The target was an endoribonuclease L-PSP/chorismate mutase-like protein from leotiomyceta.

Target sequence: MSSLLYTIDPPGPNGQASETYHYSQSVTLPSGIIKVSGQGGWDSSHSFPSDMKSQIDLAFANVDRVLQSHGLRGWEDVYLWRSYAVGMDEAMQYLVPKIRERVPAHRPVWTALSVPRLGLEEMLIEIEVEAFAPPKRE

Starting minibinder sequence: SEEAEALLARVEELYDQVQAMTEELLEESTDEDVRNLADIVSSAADNILDRAQASSDAEDLQTQVWFKEIAISRAEQIQEMFAALQ

Backbone model:
Amino acid sequence: MSSLLYTIDPPGPNGQASETYHYSQSVTLPSGIIKVSGQGGWDSSHSFPSDMKSQIDLAFANVDRVLQSHGLRGWEDVYLWRSYAVGMDEAMQYLVPKIRERVPAHRPVWTALSVPRLGLEEMLIEIEVEAFAPPKRE
Amino acid sequence: SEEAEALLARVEELYDQVQAMTEELLEESTDEDVRNLADIVSSAADNILDRAQASSDAEDLQTQVWFKEIAISRAEQIQEMFAALQ
């Protein structure tokens, strides 16, 4: 029997995207791993600012919001992240200071990739994370 | 607000139900993965409930509502999954 908990967000842009494109926002494994579908630099209306820095700020905030909705602290609980950027040189100028500012005492494992295009043409950055949710009975 | 208070009451009801389901799975299931998932979800549920309750102190109504609506959605998905495991 499958012991995987798949979740989607309530009605709104994320919930509509999950329905339209047939995917879940996250999955929780019995190991305590939570894997989150890639987060872009969209605001609450799913609009994108035009610049890389603003999209990175929003993508970081969006990761926090999804993890917090699962009862985690946010980036503090991320053990692995992957960043996918349209324009790696510009992205690196902001990604490293951003993670250092957000979690100065925590260095999750990281893969950074440059891509020609993301799932939506306006997207400049997408961030995929895996986080650890410890069991109550530690 | 009346809306946020009604949502919180619903959250509290759902999370009582979630914890009852996790307790039952931990008592009855011999599947280690099911037991582990129930344990993880029980811990997460405490935190989600706490945040929904604390959000009543937020400055704006949108924040108060968001934490409660997401908590409801998470609880309903948890219940659906656990019902399928029982």

Every structure and effect described here came from a computer model's prediction of the complex, and none was measured.

The first design put tyrosine in place of the binder's Gln19 and phenylalanine in place of its Arg51, and it was predicted to bind far worse. Gln19, on the first helix, had only grazed the target's Lys136. Arg51, on the second, had lain against target Gln68 and hydrogen-bonded to the backbone of Gln68 and Leu72. Phenylalanine cannot make such bonds, but with two mutations and no reliable placement of the binder, the cause was uncertain. The starting design remained the parent, the best so far and the base for further mutations.

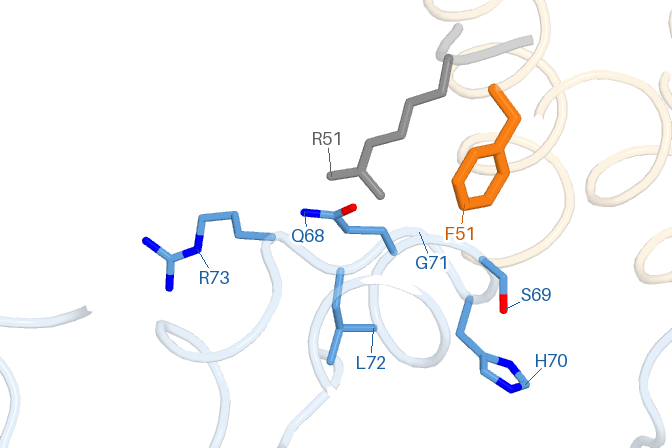
Phenylalanine in place of Arg51, laid onto the parent's pose near target Gln68 and Leu72, with the old side chain gray, the new one orange and target residues blue. The close-ups each come from a single predicted structure, whose polar contacts are dashed; only those that persist from model to model count as bonds in the text.

The next design had asparagine in place of Arg74 and phenylalanine in place of Gln77, both on the binder's third helix. This was a large predicted loss. Arg74 had formed a salt bridge with the target's Asp9, hydrogen-bonded to Ser69 and the Ile8 backbone, and rested against Thr7 and His70. Gln77 had bonded to that same backbone. The model found no convincing pose, perhaps because this polar network had been dismantled.

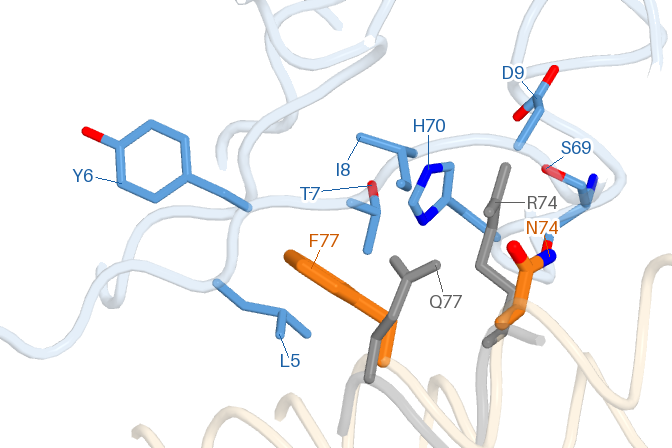
Asparagine in place of Arg74 and phenylalanine in place of Gln77, overlaid on the parent's pose by target Thr7, Ile8, Asp9, Ser69 and His70.

With tyrosine in place of both Asn36 and Ile70, the binder was much less likely to bind, by the model. Asn36, on the second helix, had touched the target's Pro30, while Ile70, on the third, had sat against Pro10 and Ser69. Either ring may have been too bulky, though there was no dependable pose to show it.

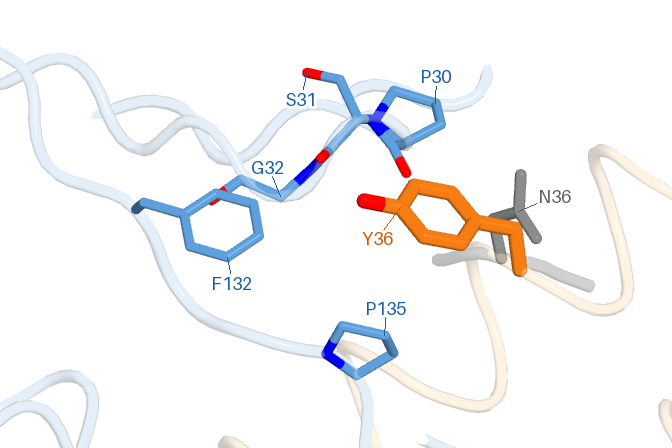
Tyrosine in place of Asn36, superimposed on the parent's pose beside target Pro30, Ser31 and Gly32.

Tryptophan in place of Arg51, together with glutamine in place of Leu85, gave a large predicted loss. Leu85, near the binder's end, had touched only the target's Met1. The binder could not be placed with confidence, and although losing the arginine's backbone bonds was a plausible cause, the two effects could not be separated.

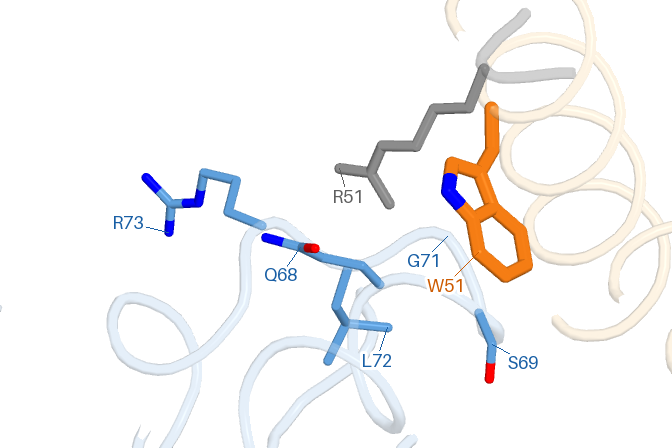
Tryptophan in place of Arg51, laid onto the parent's pose near target Gln68, Gly71 and Leu72.

Tyrosine in place of Arg51, as a lone mutation, was predicted to bind far worse. The binder adopted a different pose, in which the tyrosine lay against the target's Leu5 and Thr28 and hydrogen-bonded to Thr28 and His70. These new contacts apparently did not make up for the original arrangement, which the arginine may have helped to fix.

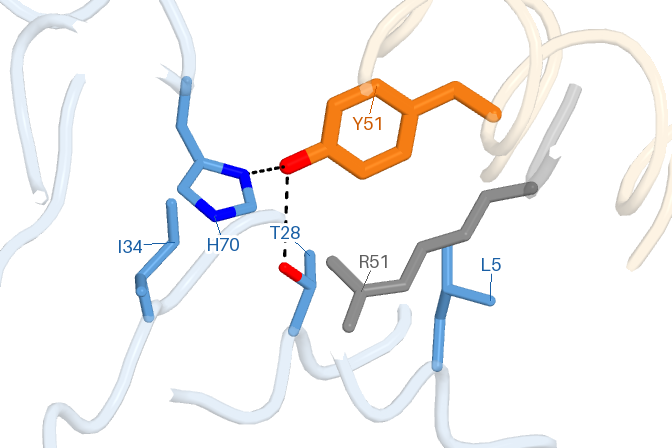
Tyrosine in place of Arg51 by target Leu5, Thr28, Ile34 and His70, with the old binder laid onto the new pose.

Then came glutamate in place of Arg51, which left the binder much less likely to bind, by the model, and without a trustworthy pose. Arginine can donate hydrogen bonds to backbone carbonyls, such as those where the target's helix ends around Gln68 and Leu72, whereas a charged glutamate only accepts them. Neither rings nor an acid had served here, suggesting a need for a long, positively charged donor.

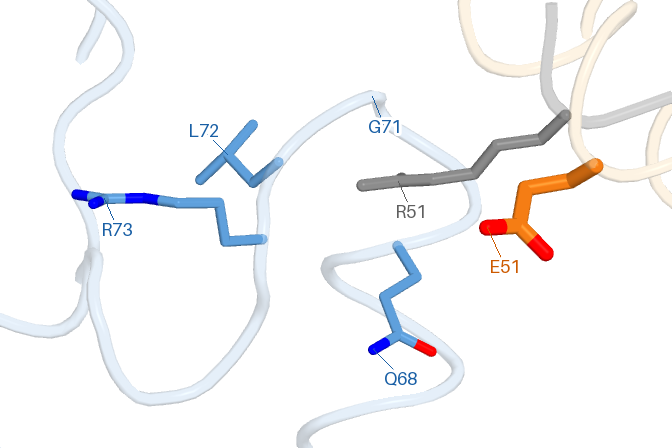
Glutamate in place of Arg51, with target Gln68, Gly71, Leu72 and Arg73.

Glutamate in place of Asp33, on the binder's second helix, left predicted binding about the same. Both acids rested on the target's Pro30, so the extra length seemed to matter little. Elsewhere, the binder's Ile70 reached target Asp9, and its Asp39 lost a backbone-to-backbone hydrogen bond with target Lys136. The mutation was not kept.

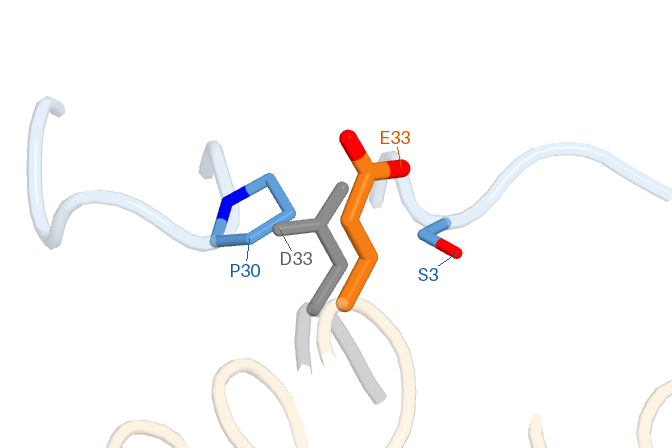
Glutamate in place of Asp33, near target Ser3 and Pro30.

A design with tryptophan in place of Ile40 and proline in place of Gln77 was predicted to bind far worse. Ile40, on the second helix, had fitted against the target's Pro30, Gly32 and Pro135, where tryptophan might be too large. Proline could both distort the third helix and remove the glutamine's bond to the target's Ile8 backbone. No credible pose emerged to distinguish these explanations.

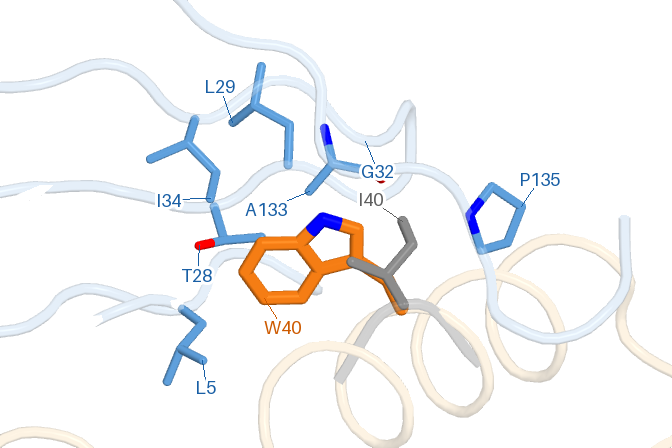
Tryptophan in place of Ile40, overlaid on the parent's pose among target Thr28, Leu29, Gly32 and Pro135.

Glutamine in place of Ala44, in the middle of the second helix, made no real difference to predicted binding. The alanine had hardly reached the target's His70 and Gly71, while the glutamine settled against His70 and Ala133. There was evidently room for it, but the added contact brought no clear benefit, and the parent stayed as it was.

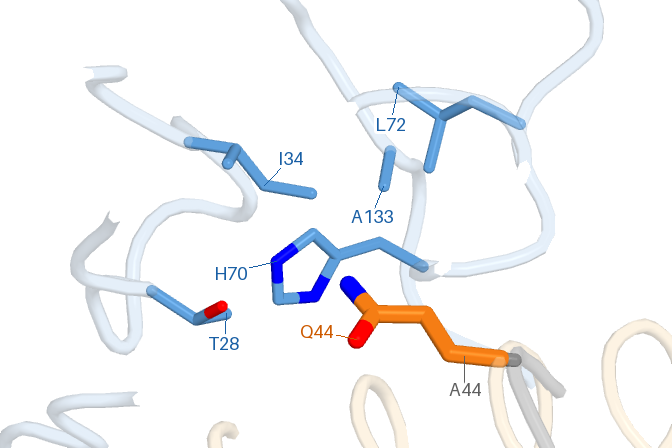
Glutamine in place of Ala44, surrounded by target Thr28, His70, Leu72 and Ala133.

Methionine in place of Leu37, also on the second helix, produced a predicted gain. The leucine had touched the target's Ser3, whereas the methionine spread across Leu4, Thr28, Leu29 and Pro30. Its flexible, unbranched chain probably suited this largely nonpolar patch better. The backbone bond between binder Asp39 and target Lys136 disappeared, as it had in the two neutral designs. This design became the parent.

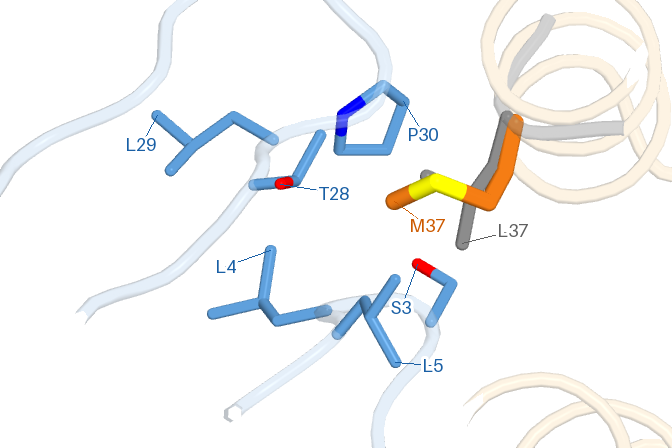
Methionine in place of Leu37, with target Ser3, Leu4, Thr28, Leu29 and Pro30.

On this new parent, tyrosine in place of Arg51 was predicted to bind far worse. The arginine had still been touching the target's Gln68 and bonding to the Leu72 backbone. Without it the binder again shifted pose, and this time the tyrosine found no lasting partner on the target.

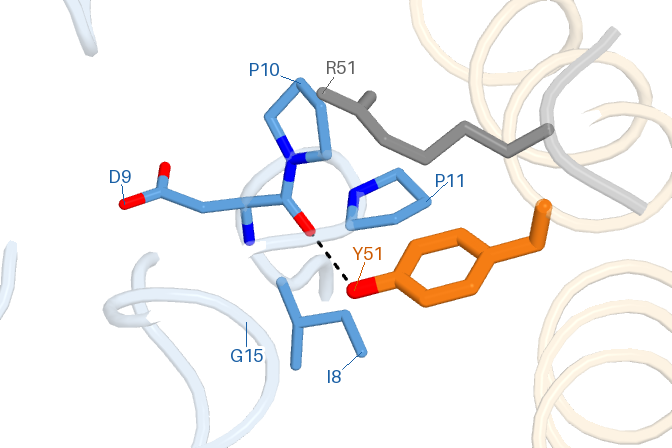
Tyrosine in place of Arg51 near target Ile8, Asp9 and Pro10, with the old binder laid onto the new pose.

Arginine in place of Asp46, on the second helix, brought a large predicted loss. The aspartate had formed a salt bridge with the target's Lys136, but the arginine only brushed Lys136 and Arg137. Setting a positive charge beside this basic tail presumably turned attraction into repulsion.

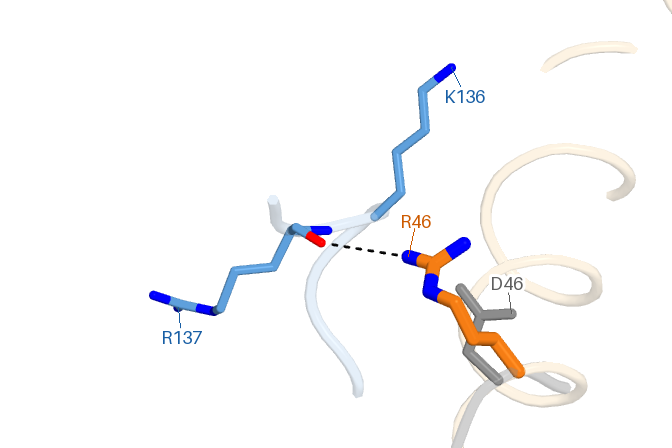
Arginine in place of Asp46, beside target Lys136 and Arg137.

With asparagine in place of Arg74 as its only new mutation, the binder was much less likely to bind, by the model. The salt bridge to the target's Asp9 and the packing against Thr7 and His70 vanished, leaving a hydrogen bond to the Ser69 backbone. Farther away, binder Ser43 and Asp46 lost their hold on target Lys136. Asparagine, short and uncharged, seemed unable to bridge the target's loop and helix as arginine had.

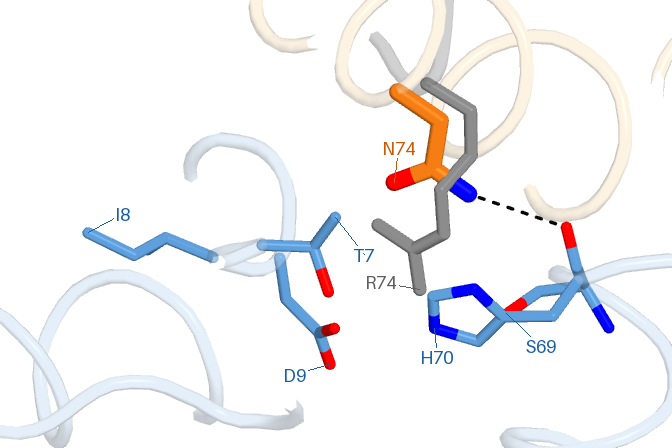
Asparagine in place of Arg74, with target Thr7, Asp9, Ser69 and His70.

The following design combined glutamine in place of Ala44 with tyrosine in place of Met81, and it was predicted to bind better. Gln44 now hydrogen-bonded to the target's Thr28. On the third helix, Met81 had touched only target Leu5, while the tyrosine covered Ser3, Leu4 and Leu5 and bonded to the Ser3 backbone. The binder's Met37 meanwhile lost contact with Leu4. Glutamine's earlier neutral result hinted that tyrosine mattered more, but that was on another parent, so the gain belonged to the pair. Both mutations were carried into the new parent, alongside Met37.

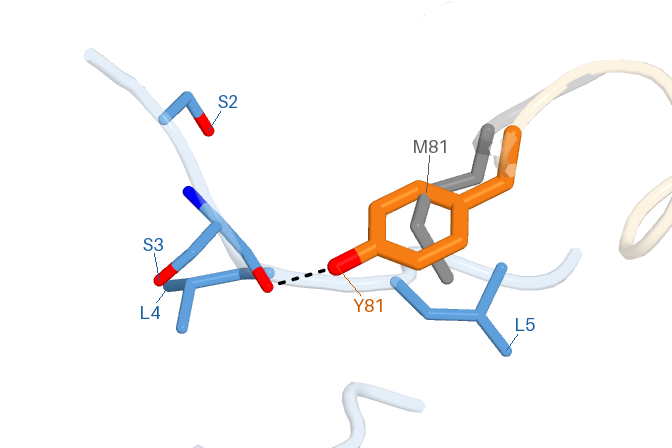
Tyrosine in place of Met81, next to target Ser3, Leu4 and Leu5.

Leucine in place of Tyr81 was then a predicted loss. It still lay against the target's Leu4 and Leu5, but gave up the packing and hydrogen bond at Ser3. New contacts from binder Met37 and Leu85 to this stretch did not compensate. Nonpolar contact alone therefore appeared less useful here than a ring with a polar group.

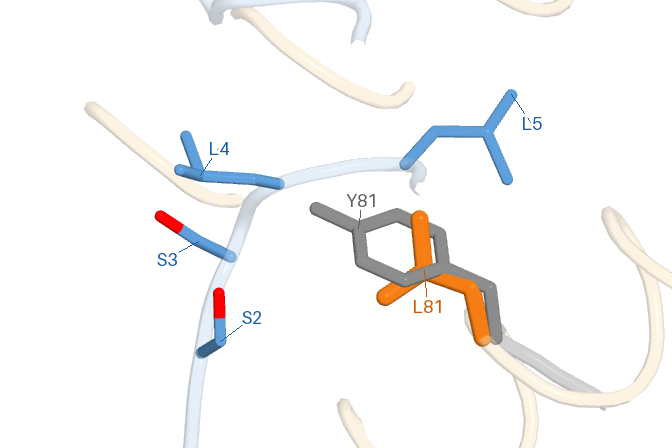
Leucine in place of Tyr81, by target Ser3, Leu4 and Leu5.

Glycine in place of Ala54, with glutamate in place of Ile70, made the binder far less likely to bind, by the model. Position 54, on the second helix, had no persistent target contact before or after. Glu70 kept the isoleucine's contact with target Pro10 but lost Ser69. Along the second helix, binder Ile40, Ile48 and Arg51 each gave up some packing, although Asn47 gained bonds to the target's backbone.

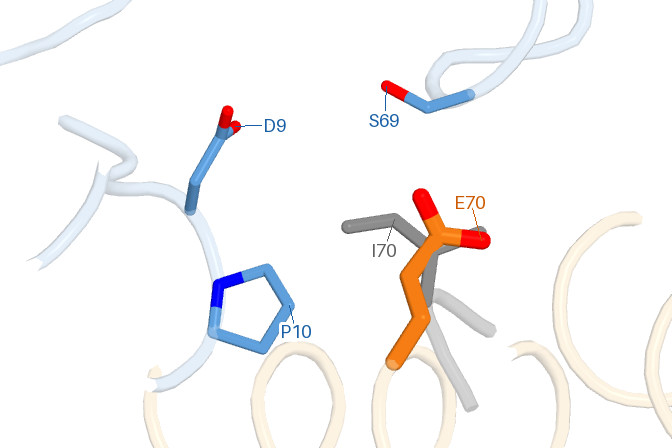
Glutamate in place of Ile70, near target Asp9, Pro10 and Ser69.

Glutamate in place of Ile70, taken by itself, was predicted to bind worse. Contact with target Ser69 was again lost, and the binder's Arg51 and Arg74 lost their bonds to the Leu72 and Ile8 backbones. An acid was probably a poor match for Pro10 and the nearby Asp9. Since this loss was smaller than the pair's, Gly54 had likely done harm too, perhaps by weakening its helix.

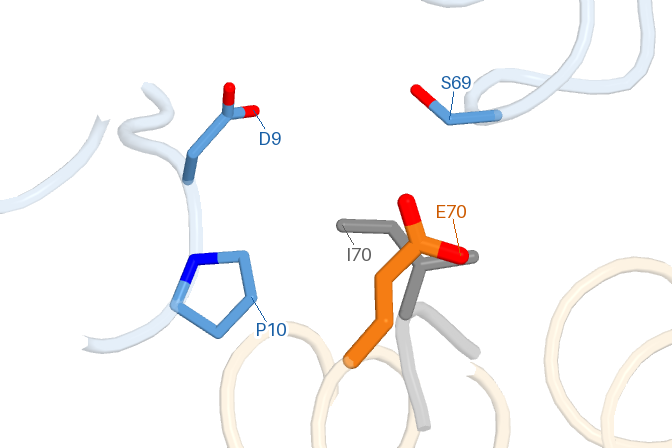
Glutamate in place of Ile70, with target Asp9, Pro10 and Ser69.

Asparagine in place of Arg74, now in the parent carrying Gln44 and Tyr81, gave a predicted loss. As before, it bonded only to the target's Ser69 backbone, abandoning Thr7, Ile8, Asp9 and His70. The penalty was milder than on the earlier parent, possibly because the rest of the interface held better: the contacts with Lys136 were not disturbed.

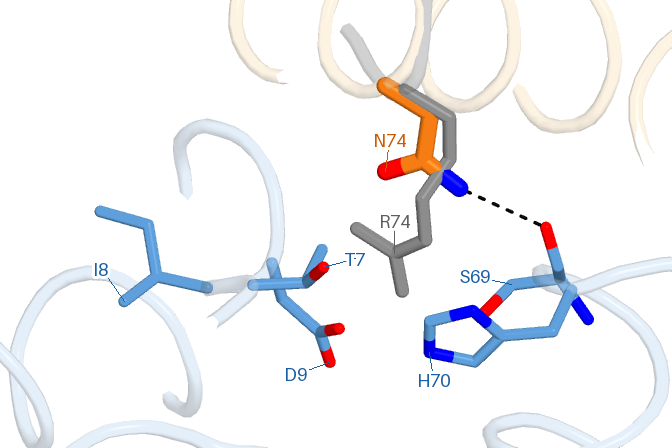
Asparagine in place of Arg74, among target Thr7, Ile8, Asp9, Ser69 and His70.

Histidine in place of Tyr81 left predicted binding essentially unchanged, and tyrosine was retained. The smaller ring lost the target's Leu4, but still lay against Ser3 and Leu5 and kept the hydrogen bond to the Ser3 backbone. Set beside the leucine result, this suggested that a ring able to make that bond mattered more than covering Leu4.

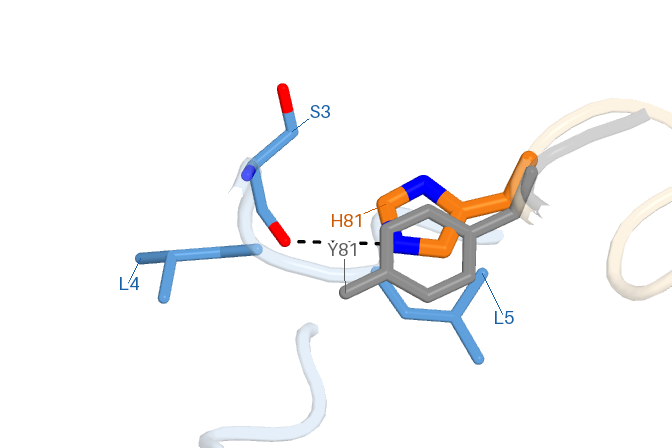
Histidine in place of Tyr81, alongside target Ser3, Leu4 and Leu5.

The best design overall thus carried methionine in place of Leu37, glutamine in place of Ala44 and tyrosine in place of Met81. It was predicted to bind far better than the starting design, with a confidently modelled interface.

Its sequence was: SEEAEALLARVEELYDQVQAMTEELLEESTDEDVRNMADIVSSQADNILDRAQASSDAEDLQTQVWFKEIAISRAEQIQEYFAALQ

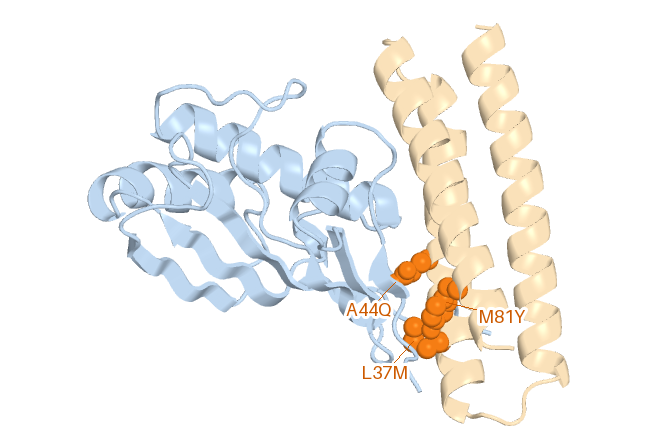
The whole final complex, with the target pale blue, the binder pale orange and the side chains that differ from the start as orange spheres.

What the predictions favored against this target was a face formed by the binder's second and third helices, anchored by two arginines. Arg51 bonded to the target's backbone at Leu72, and Arg74 linked Asp9 and the Ile8 backbone to Ser69 and His70. Both positions appeared to need a long, positively charged hydrogen-bond donor.

Around those anchors, the predictions favored flexible, nonpolar methionine at binder position 37 against target Pro30, isoleucine at 70 against Pro10 and Ser69, and tyrosine or histidine at 81 to bond with the Ser3 backbone. Gln44 reached target Thr28, though it showed no benefit alone. Ile40 against the target's Pro30 and Pro135, and Gln77 at its Ile8 backbone, also stayed in the interface, but neither was tested singly. Aspartate was preferred over arginine at binder position 46, near the target's basic tail, although its salt bridge was not among the final design's contacts.

The predictions argued against aromatic or acidic residues at binder position 51, shortening Arg74 to asparagine, a positive charge at 46, an acid at 70 and leucine at 81. More tentatively, because they were tried only in pairs, they also disfavored bulky rings at 36, 40, 70 and 77, and glycine or proline within the binding helices.